# Variants of a minibinder against a Fibrobacter YgjP-like protein

The target was the YgjP-like metallopeptidase domain-containing protein from Fibrobacter.

Target sequence: MRMQVSGITVAVTKKDIKNIHLSVMPPDGAVRISAPLNLSDESIKIFVRTKVAWIKRQQEKFANQARLSEREYVSGESIFIFGRQYYLRVEHDRVNGFVIDGQNVVLTVREASTAQQRENYVNEKLREMLVAEIEKRLPAWEKKTHLKCNGWQTKIMQNKWGSCNPAGKLWFNLHLAHTPIRCLDYVILHELLHLKVRHHNKDFIALLDKYMPFWQEVRKELNDFVLMPMK

Starting minibinder: MEKLVFKIKLSKEFSKLPSEEEIEEAIEEIEEKADDLIEAYRRKNGIRYPFYYPVEILQLKEKNGIYIVQMDFELWKKEKKR

Structure prediction before any mutation:
Amino acid sequence: MRMQVSGITVAVTKKDIKNIHLSVMPPDGAVRISAPLNLSDESIKIFVRTKVAWIKRQQEKFANQARLSEREYVSGESIFIFGRQYYLRVEHDRVNGFVIDGQNVVLTVREASTAQQRENYVNEKLREMLVAEIEKRLPAWEKKTHLKCNGWQTKIMQNKWGSCNPAGKLWFNLHLAHTPIRCLDYVILHELLHLKVRHHNKDFIALLDKYMPFWQEVRKELNDFVLMPMK
Amino acid sequence: MEKLVFKIKLSKEFSKLPSEEEIEEAIEEIEEKADDLIEAYRRKNGIRYPFYYPVEILQLKEKNGIYIVQMDFELWKKEKKR
């Protein structure tokens, strides 16, 4: 059976099971539910409505993944650094190097290096650049908001641009190094505000409006990058 | 989509019926932990996008008065095109 909920087509199968199973399937983001035999179609629709945001996030993940090509880190590939497009120029030497030179990124690696080894090195350099930007910008946002985080780090994140844990530690996705600096500012502000307002309710939105009036345009810009949407 | 190469099940239990907000928090906590595990697995095994699909399966369960938010995470590999 199929149903429409909030513009989402859902394939429903009723089975001799006790619990609802909701999945979003690659590559097209098809939404499937397995539901107990005794659960009404109305109850299933209500459940799906409570999960629309989660469903759309999974569908966007698959759409973004379909647009990704496997990076080889070879000459002529493009790379974005803080929203600016560069072209890799790969050179070979015993000592690794990463240098921005005009519109090029000169990547010096061993001739025998693998794509994974080149990726690891590039990510190490991008992390250094991202950390330097966060060190400059986070204190300014803490001062403006009168909020103080309990530490921060960067890592590669699959489903989020950032997070704030219950202890007040912030995490920033390494892939923010590809996005414009205004997107980094937005994520910093967004995660700081979670120290004060945990959910994306109207109070959270009011704080975003206060501290970054154009945040919706910045969020849209961030979501156009080839990773994942911001909540 | 060719085959499943990695699977994790993670859950959070509640002694009372969780609110919608508590369920959303549990999903986020579980996803963050899964993200770390999947990234470690991908790096260890040289698994690279776009030829892998992370799939999340959400289950809400009740068993003997215990409420469970469970998520299954699957990583699928498909054949690389020339």
């Amino acid at each position: 059976m199929r149903m429409q909920v909030s513009g989402i087509t859902v394939a429903v199968t009723k089975k001799d099971i006790k619990n609802i199973h909701l999945s979003v399937m690659p590559p097209d983001g098809a939404v499937r539910i397995s539901a107990p035999l005794n659960l009404s179609d109305e109850s299933i629709k209500i459940f799906v409505r409570t999960k629309v945001a989660w469903i759309k996030r999974q569908q966007e993940k698959f759409a973004n993944q379909a647009r990704l090509s496997e990076r080889e880190y070879v000459s002529g590939e493009s790379i974005f650094i803080f929203g600016r497009q560069y072209y890799l120029r790969v050179e070979h030497d015993r000592v690794n190097g990463f240098v921005i030179d005009g519109q090029n990124v000169v990547l010096t690696v061993r001739e025998a290096s693998t794509a994974q080894q080149r990726e690891n090195y590039v990510n190490e350099k991008l992390r250094e650049m991202l950390v330097a930007e966060i060190e400059k910008r986070l204190p300014a946002w803490e001062k403006k908001t009168h909020l103080k985080c309990n530490g921060w780090q960067t890592k590669i994140m699959q489903n989020k641009w950032g997070s704030c844990n219950p202890a007040g530690k912030l995490w920033f996705n390494l892939h923010l190094a590809h996005t414009p600096i205004r997107c980094l500012d937005y994520v910093i502000l967004h995660e700081l505000l979670h120290l004060k307002v945990r959910h994306h309710n109207k109070d959270f939105i009011a704080l975003l409006d206060k501290y970054m009036p154009f945040w919706q345009e910045v969020r849209k810009e961030l979501n156009d990058f080839v990773l994942m949407p911001m909540k | 989509m060719e085959k499943l190469v990695f699977k994790i099940k993670l859950s959070k239990e509640f002694s009372k019926l969780p609110s919608e907000e508590e369920i959303e928090e549990a999903i986020e906590e579980i996803e963050e932990k899964a993200d770390d595990l999947i990234e470690a697995y991908r790096r260890k095994n040289g698994i690279r996008y776009p030829f892998y699909y992370p799939v999340e399966i959400l289950q809400l369960k009740e068993k003997n008065g215990i409420y469970i938010v469970q998520m299954d995470f699957e990583l699928w590999k498909k054949e690389k095109k020339r």

Every structure described here, and every gain, loss or tie in binding, was computed rather than measured.

## R48W and Y52F

In the starting design, the first baseline, binder loop residue R48 made salt bridges to target E70 and E119, while strand residue Y52 grazed target Q65. Swapping in R48W and Y52F was predicted to reduce binding. The variant could not be placed reliably and was dropped. Losing a positive charge beside an acidic patch was a plausible cause, though neither swap was tested alone.

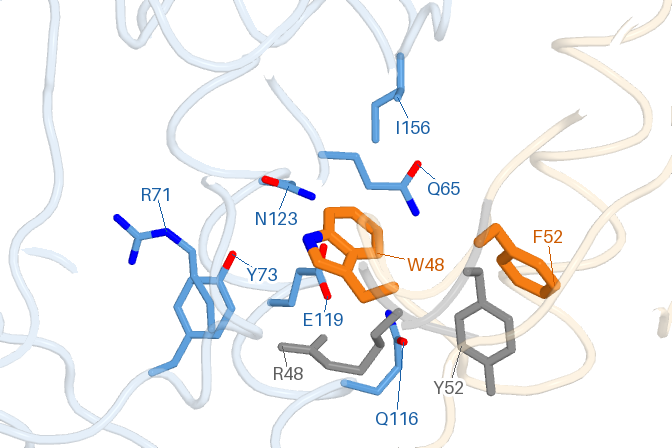
R48W and Y52F overlaid on the baseline pose, with old side chains gray, new ones orange and target residues, including Q65, R71 and E119, blue. Each close-up shows one of several predicted models, with close polar atoms joined by dashes; the discussion ignores those that don't recur across predictions.

## R42N and I57Y

Binder R42, on the helix, brushed target Q158, and strand residue I57 rested on target S23. With R42N and I57Y, predicted binding went down against the baseline, which stayed. No dependable pose emerged. A tyrosine may have been too bulky beside target S23.

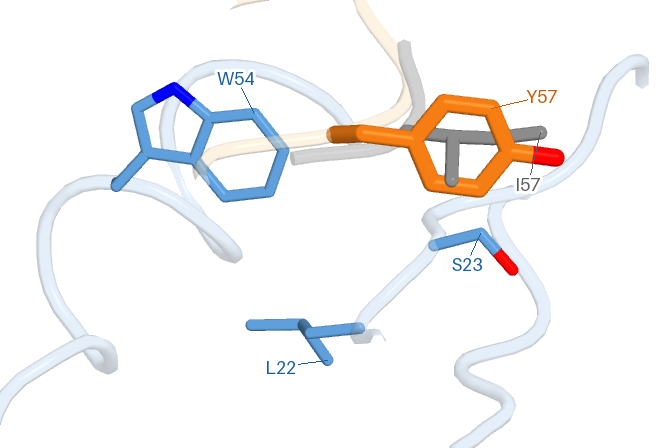
I57Y with target L22, S23 and W54.

## D36G and Y53H

The swaps D36G and Y53H replaced a helix aspartate paired with target K155 and a strand tyrosine lying against target Q65. The modelled hold was looser, and neither was kept. Without a trustworthy pose the reason was uncertain, but glycine removes the charge and tends to destabilize helices, and histidine offers less packing surface.

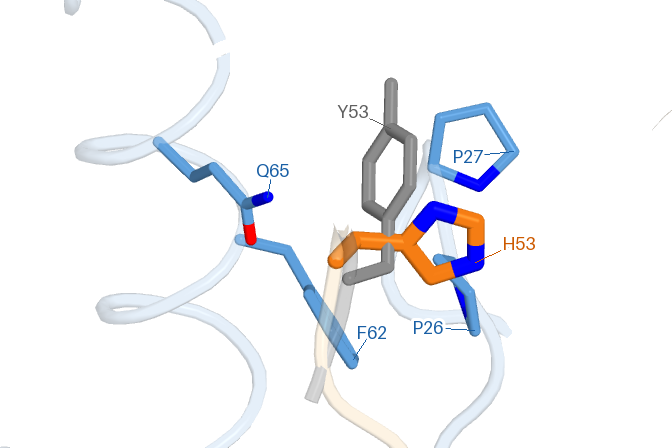
Y53H overlaid on the baseline pose, with target P26, P27, F62 and Q65.

## E31R and F51L

Binder helix residue E31 hydrogen-bonded to target W54 and formed a salt bridge with target R57, whereas loop residue F51 had no steady partner. The prediction for E31R with F51L was reduced binding, so the baseline stood. The variant had no convincing pose. Repulsion between the new arginine and target R57 seemed the likeliest cause.

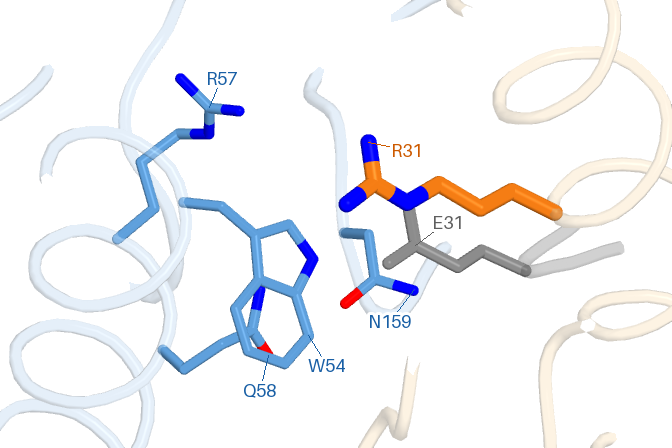
E31R with target W54, R57, Q58 and N159.

## Y53W and E56P

On the binder's second strand, Y53 lay against target Q65, and E56 touched target W54, hydrogen-bonded to target Q58 and paired with target K61. With Y53W and E56P, predicted binding rose far above the baseline, and both swaps were carried forward.

The new tryptophan spread across target P26, P27, F62, Q65 and A66. The proline packed against target W54 and Q58, and its backbone hydrogen-bonded to target S23. Farther along, binder I57 gained contact with target H21, and binder L58 with target L22. Broader nonpolar packing probably outweighed the lost salt bridge, although the credit belonged to the pair.

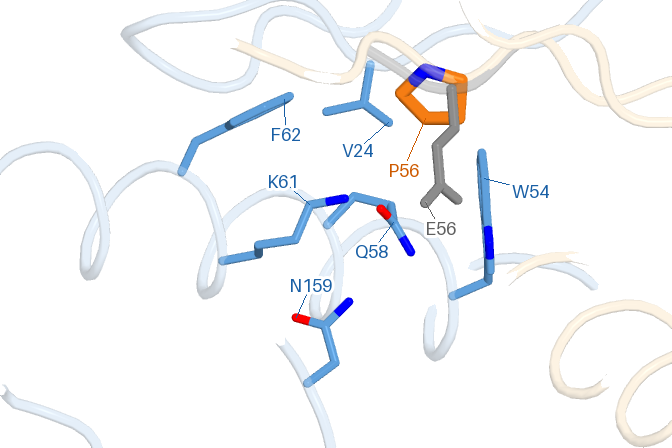
E56P with target V24, W54, Q58, K61 and F62.

## V5K and Y52L

This variant combined V5K, at a loop position with no steady target contact, and Y52L. In the new baseline, binder Y52 hydrogen-bonded to target Q158 and, through its backbone, to target Q65. The computed hold was tighter, and the variant became the baseline.

Binder L52 kept only the backbone bond. Elsewhere, binder E31, D35 and Y49 gained contacts with target N159, Q158 and I156, respectively, while binder E24 lost target R57 and binder F51 lost target E70. The smaller leucine may have let its neighbors settle against the target loop around Q158, but a contribution from V5K could not be excluded.

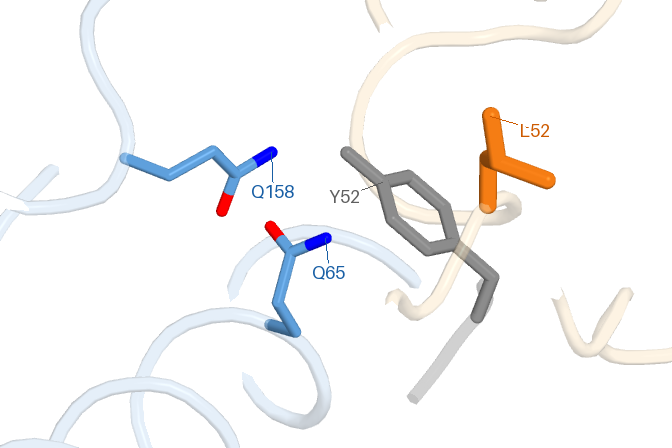
Y52L with target Q65 and Q158.

## I23R and L58I

Binder helix residue I23 only skimmed target K51. Strand residue L58 shared a backbone hydrogen bond with target L22 and nestled among target L22, K51 and W54. Together, I23R and L58I were predicted to reduce binding greatly, and were discarded. No reliable pose remained. Isoleucine, branching closer to the backbone, may have fitted the leucine's site poorly, or the arginine may have repelled target K51.

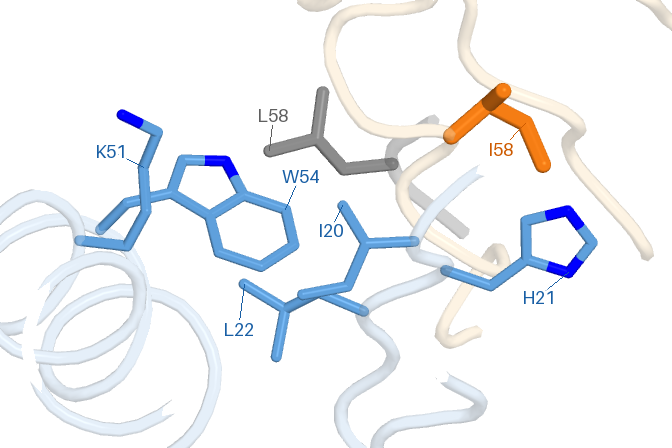
L58I overlaid on the baseline pose, with target L22, K51 and W54.

## M1V and Q59S

Binder M1, at the chain's start, touched target P26, and strand residue Q59 both packed against and hydrogen-bonded to target H21. With M1V and Q59S, predicted binding was about flat, and the baseline was retained. The valine had no steady contact, and the serine kept the packing without the hydrogen bond. The lost interactions were apparently minor, or offset by new ones such as binder I27 against target K51.

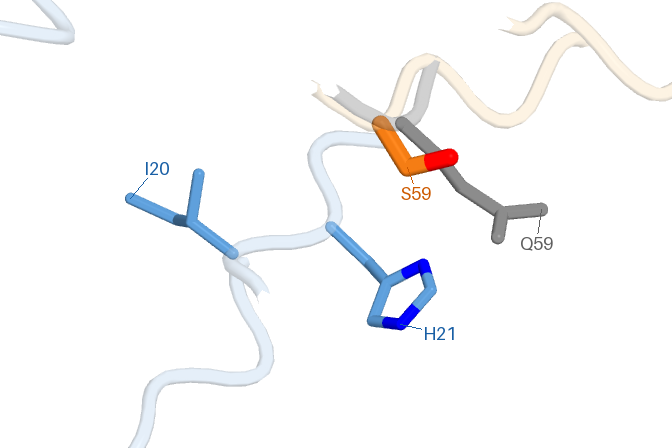
Q59S with target I20 and H21.

## W53F and P54K

The strand swaps W53F and P54K replaced the tryptophan covering the patch around target F62 and a proline resting on target Q158. The predicted hold loosened, so both were left behind. Binder F53 still reached target P26, F62 and Q65, but no longer P27 or A66, and binder K54 made only glancing contacts. The smaller ring probably covered too little, and the lysine may have been unwelcome near target K61.

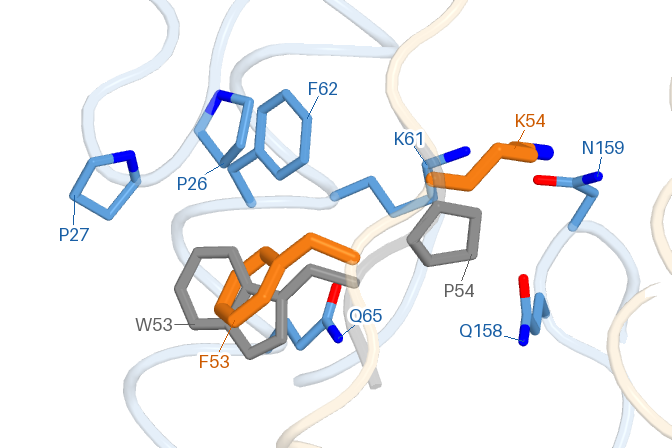
W53F and P54K with target P26, P27, K61, F62, Q65 and Q158.

## E21H and E24L

On the binder helix, E21 just reached target H199, and E24 had no lasting contact in this baseline. E21H with E24L was predicted to do little to binding, and the baseline stayed. The histidine found no steady partner, and the leucine grazed target T50 and K51. Both positions seemed too peripheral to matter much.

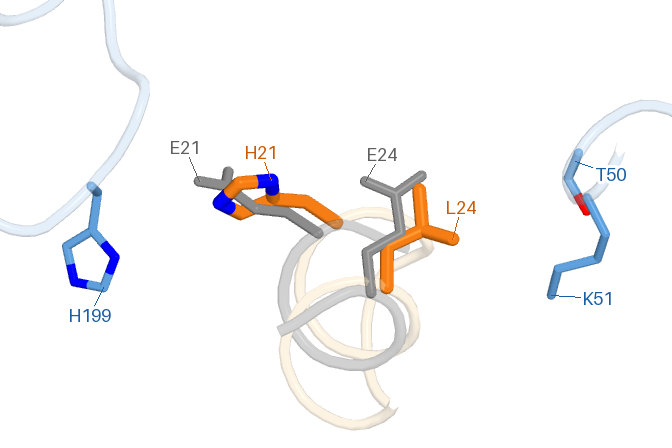
E21H and E24L with target T50, K51 and H199.

## Y49E and P56I

Binder loop residue Y49 lay among target Q65, L68, I156, Q158 and H175, with a backbone hydrogen bond to target E119. Binder P56 sat against target W54 and Q58. With Y49E and P56I, computed binding fell far below the baseline, and neither was adopted.

The pose shifted, the glutamate made no steady contact, and the isoleucine kept only target W54. Binder E31 and D35 also lost contacts with target N159 and Q158. Replacing a well-packed ring with a charge was probably costly, as losing proline's backbone constraint may have been.

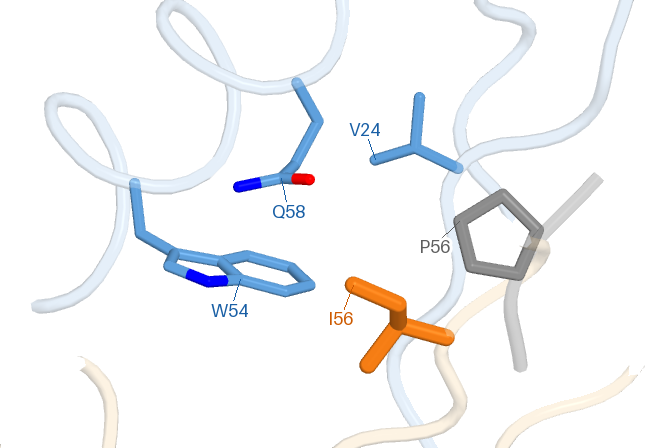
P56I with target V24, W54 and Q58.

## Q59V and M71I

Q59V replaced the glutamine bonded to target H21, and M71I replaced a third-strand methionine touching target W54. The modelled hold was neither appreciably tighter nor looser, leaving the baseline in place. The valine still packed against target H21, while the isoleucine had no steady contact. As with Q59S, the glutamine's hydrogen bond looked dispensable, and so did the methionine's packing.

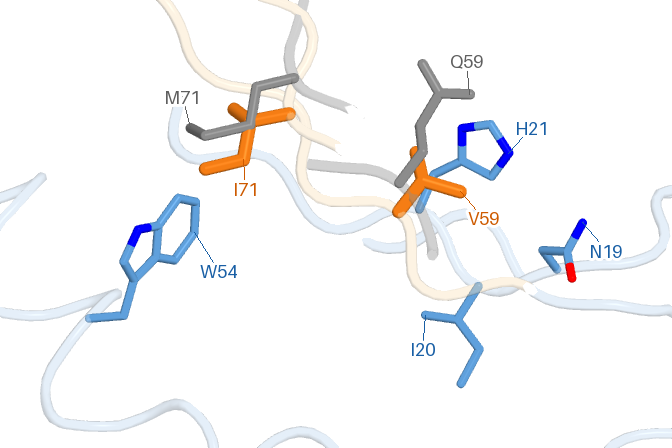
Q59V and M71I with target N19, I20, H21 and W54.

## Y49G and P54N

Binder Y49 spanned the target surface between L68 and I156, and binder P54 leaned on target Q158. The prediction for Y49G with P54N was reduced binding, and the variant was set aside. The glycine made only a backbone hydrogen bond to target Q65, and the asparagine brushed target K61 and F62. This again suggested that the tyrosine ring mattered, though the proline was also missing from the unfavorable P54K variant.

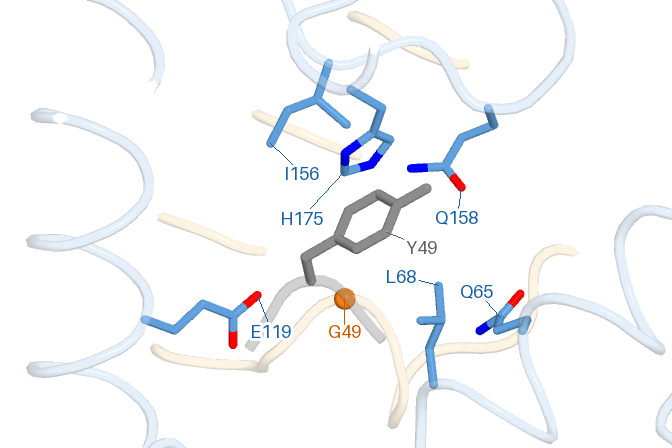
Y49G with target Q65, L68, I156, Q158 and H175.

## E31L and F51N

Binder E31 engaged target W54, R57 and N159, and binder F51 now rested on target S69. With E31L and F51N, predicted binding dropped below the baseline, which was kept. Both new side chains made only faint contacts. Leucine could supply neither the salt bridge nor the hydrogen bond, which, like E31R, pointed to a preference for an acid there.

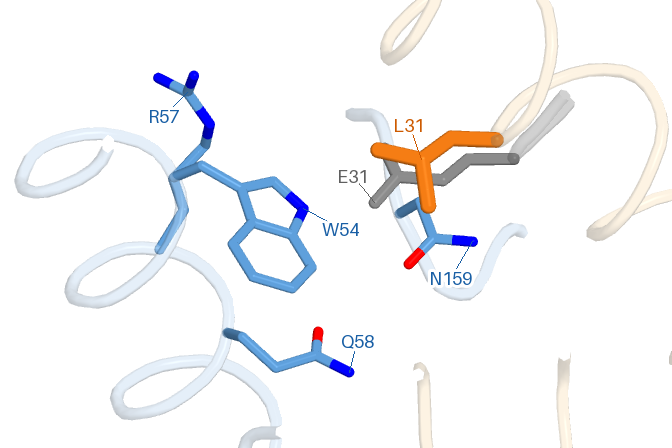
E31L with target W54, R57, Q58 and N159.

## I27L and M71R

The swaps I27L and M71R changed neighbors of target W54: binder I27 grazed it from the helix, and binder M71 packed against it. The computed hold was much looser, and neither swap was retained. No pose could be trusted. Since M71I had been tolerated, placing a charge near target K51 and W54 was a likelier problem than losing methionine, but I27L may also have disturbed the packing.

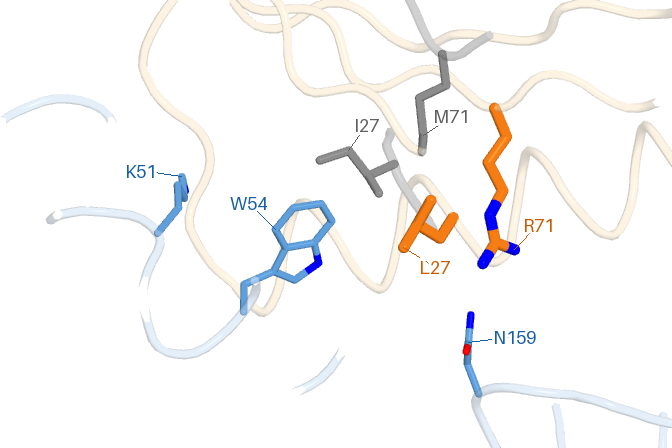
I27L and M71R with target K51, W54 and N159.

## L52F and V55R

On the binder strand, L52 made a backbone hydrogen bond to target Q65, and V55 sat against target M25 and P26. L52F with V55R was predicted to reduce binding, so the baseline held.

The phenylalanine only skimmed target Q65. The arginine kept the valine's packing partners and added a hydrogen bond to target S23, yet binder Y49 lost target I156 and H175, and binder E31 lost target N159. This partly reversed the gains seen with V5K and Y52L, suggesting that a ring at binder position 52 hindered its neighbors, although the arginine may have shared the blame.

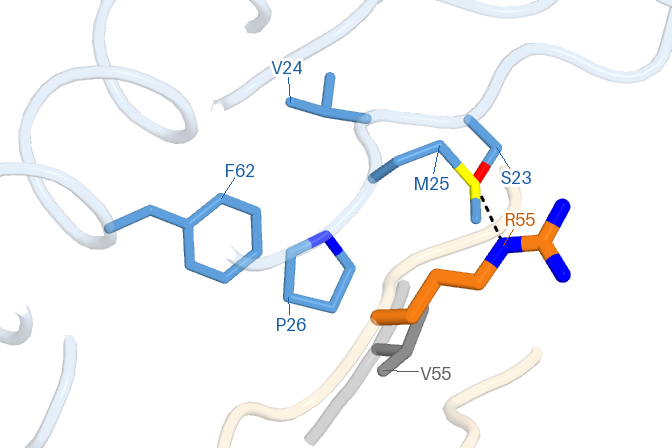
V55R with target S23, V24, M25, P26 and F62.

## The design with V5K, Y52L, Y53W and E56P

The best design overall carried these four swaps. Its interface was modelled with confidence, and its predicted binding was far better than the start's.

Final sequence: MEKLKFKIKLSKEFSKLPSEEEIEEAIEEIEEKADDLIEAYRRKNGIRYPFLWPVPILQLKEKNGIYIVQMDFELWKKEKKR

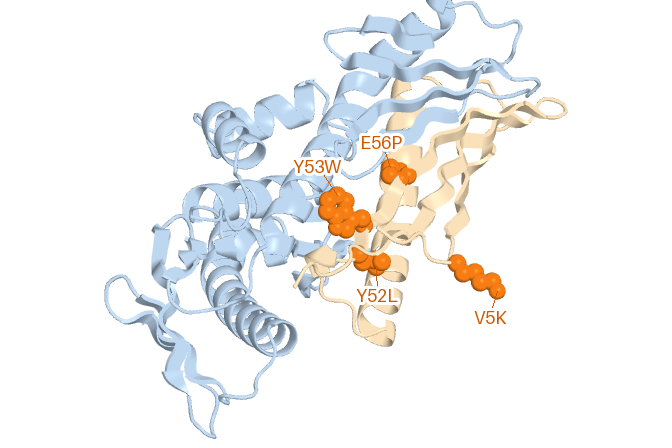
The whole final complex, with the target pale blue, the binder pale orange and side chains that differ from the start as orange spheres.

The predictions favored a largely nonpolar binder strand: tryptophan at 53 over target P26, P27 and F62, proline at 56 against target W54 and Q58, and leucine at 58 beside target L22. Around these they preferred binder L52, P54 and V55, with a tyrosine at 49 reaching target L68, I156 and H175. Complementary charges flanked this packing, with binder E31, D36 and R48 facing target R57, K155 and E119, respectively. Binder positions 1, 21, 24 and 59 tolerated the swaps tried.

Because swaps came in pairs, these preferences remained inferences. On the binder, the predictions argued against smaller rings at 53, an aromatic at 52, isoleucine at 56 or 58, removing the ring at 49, breaking those charge pairs, and placing arginine near target K51, W54 and R57.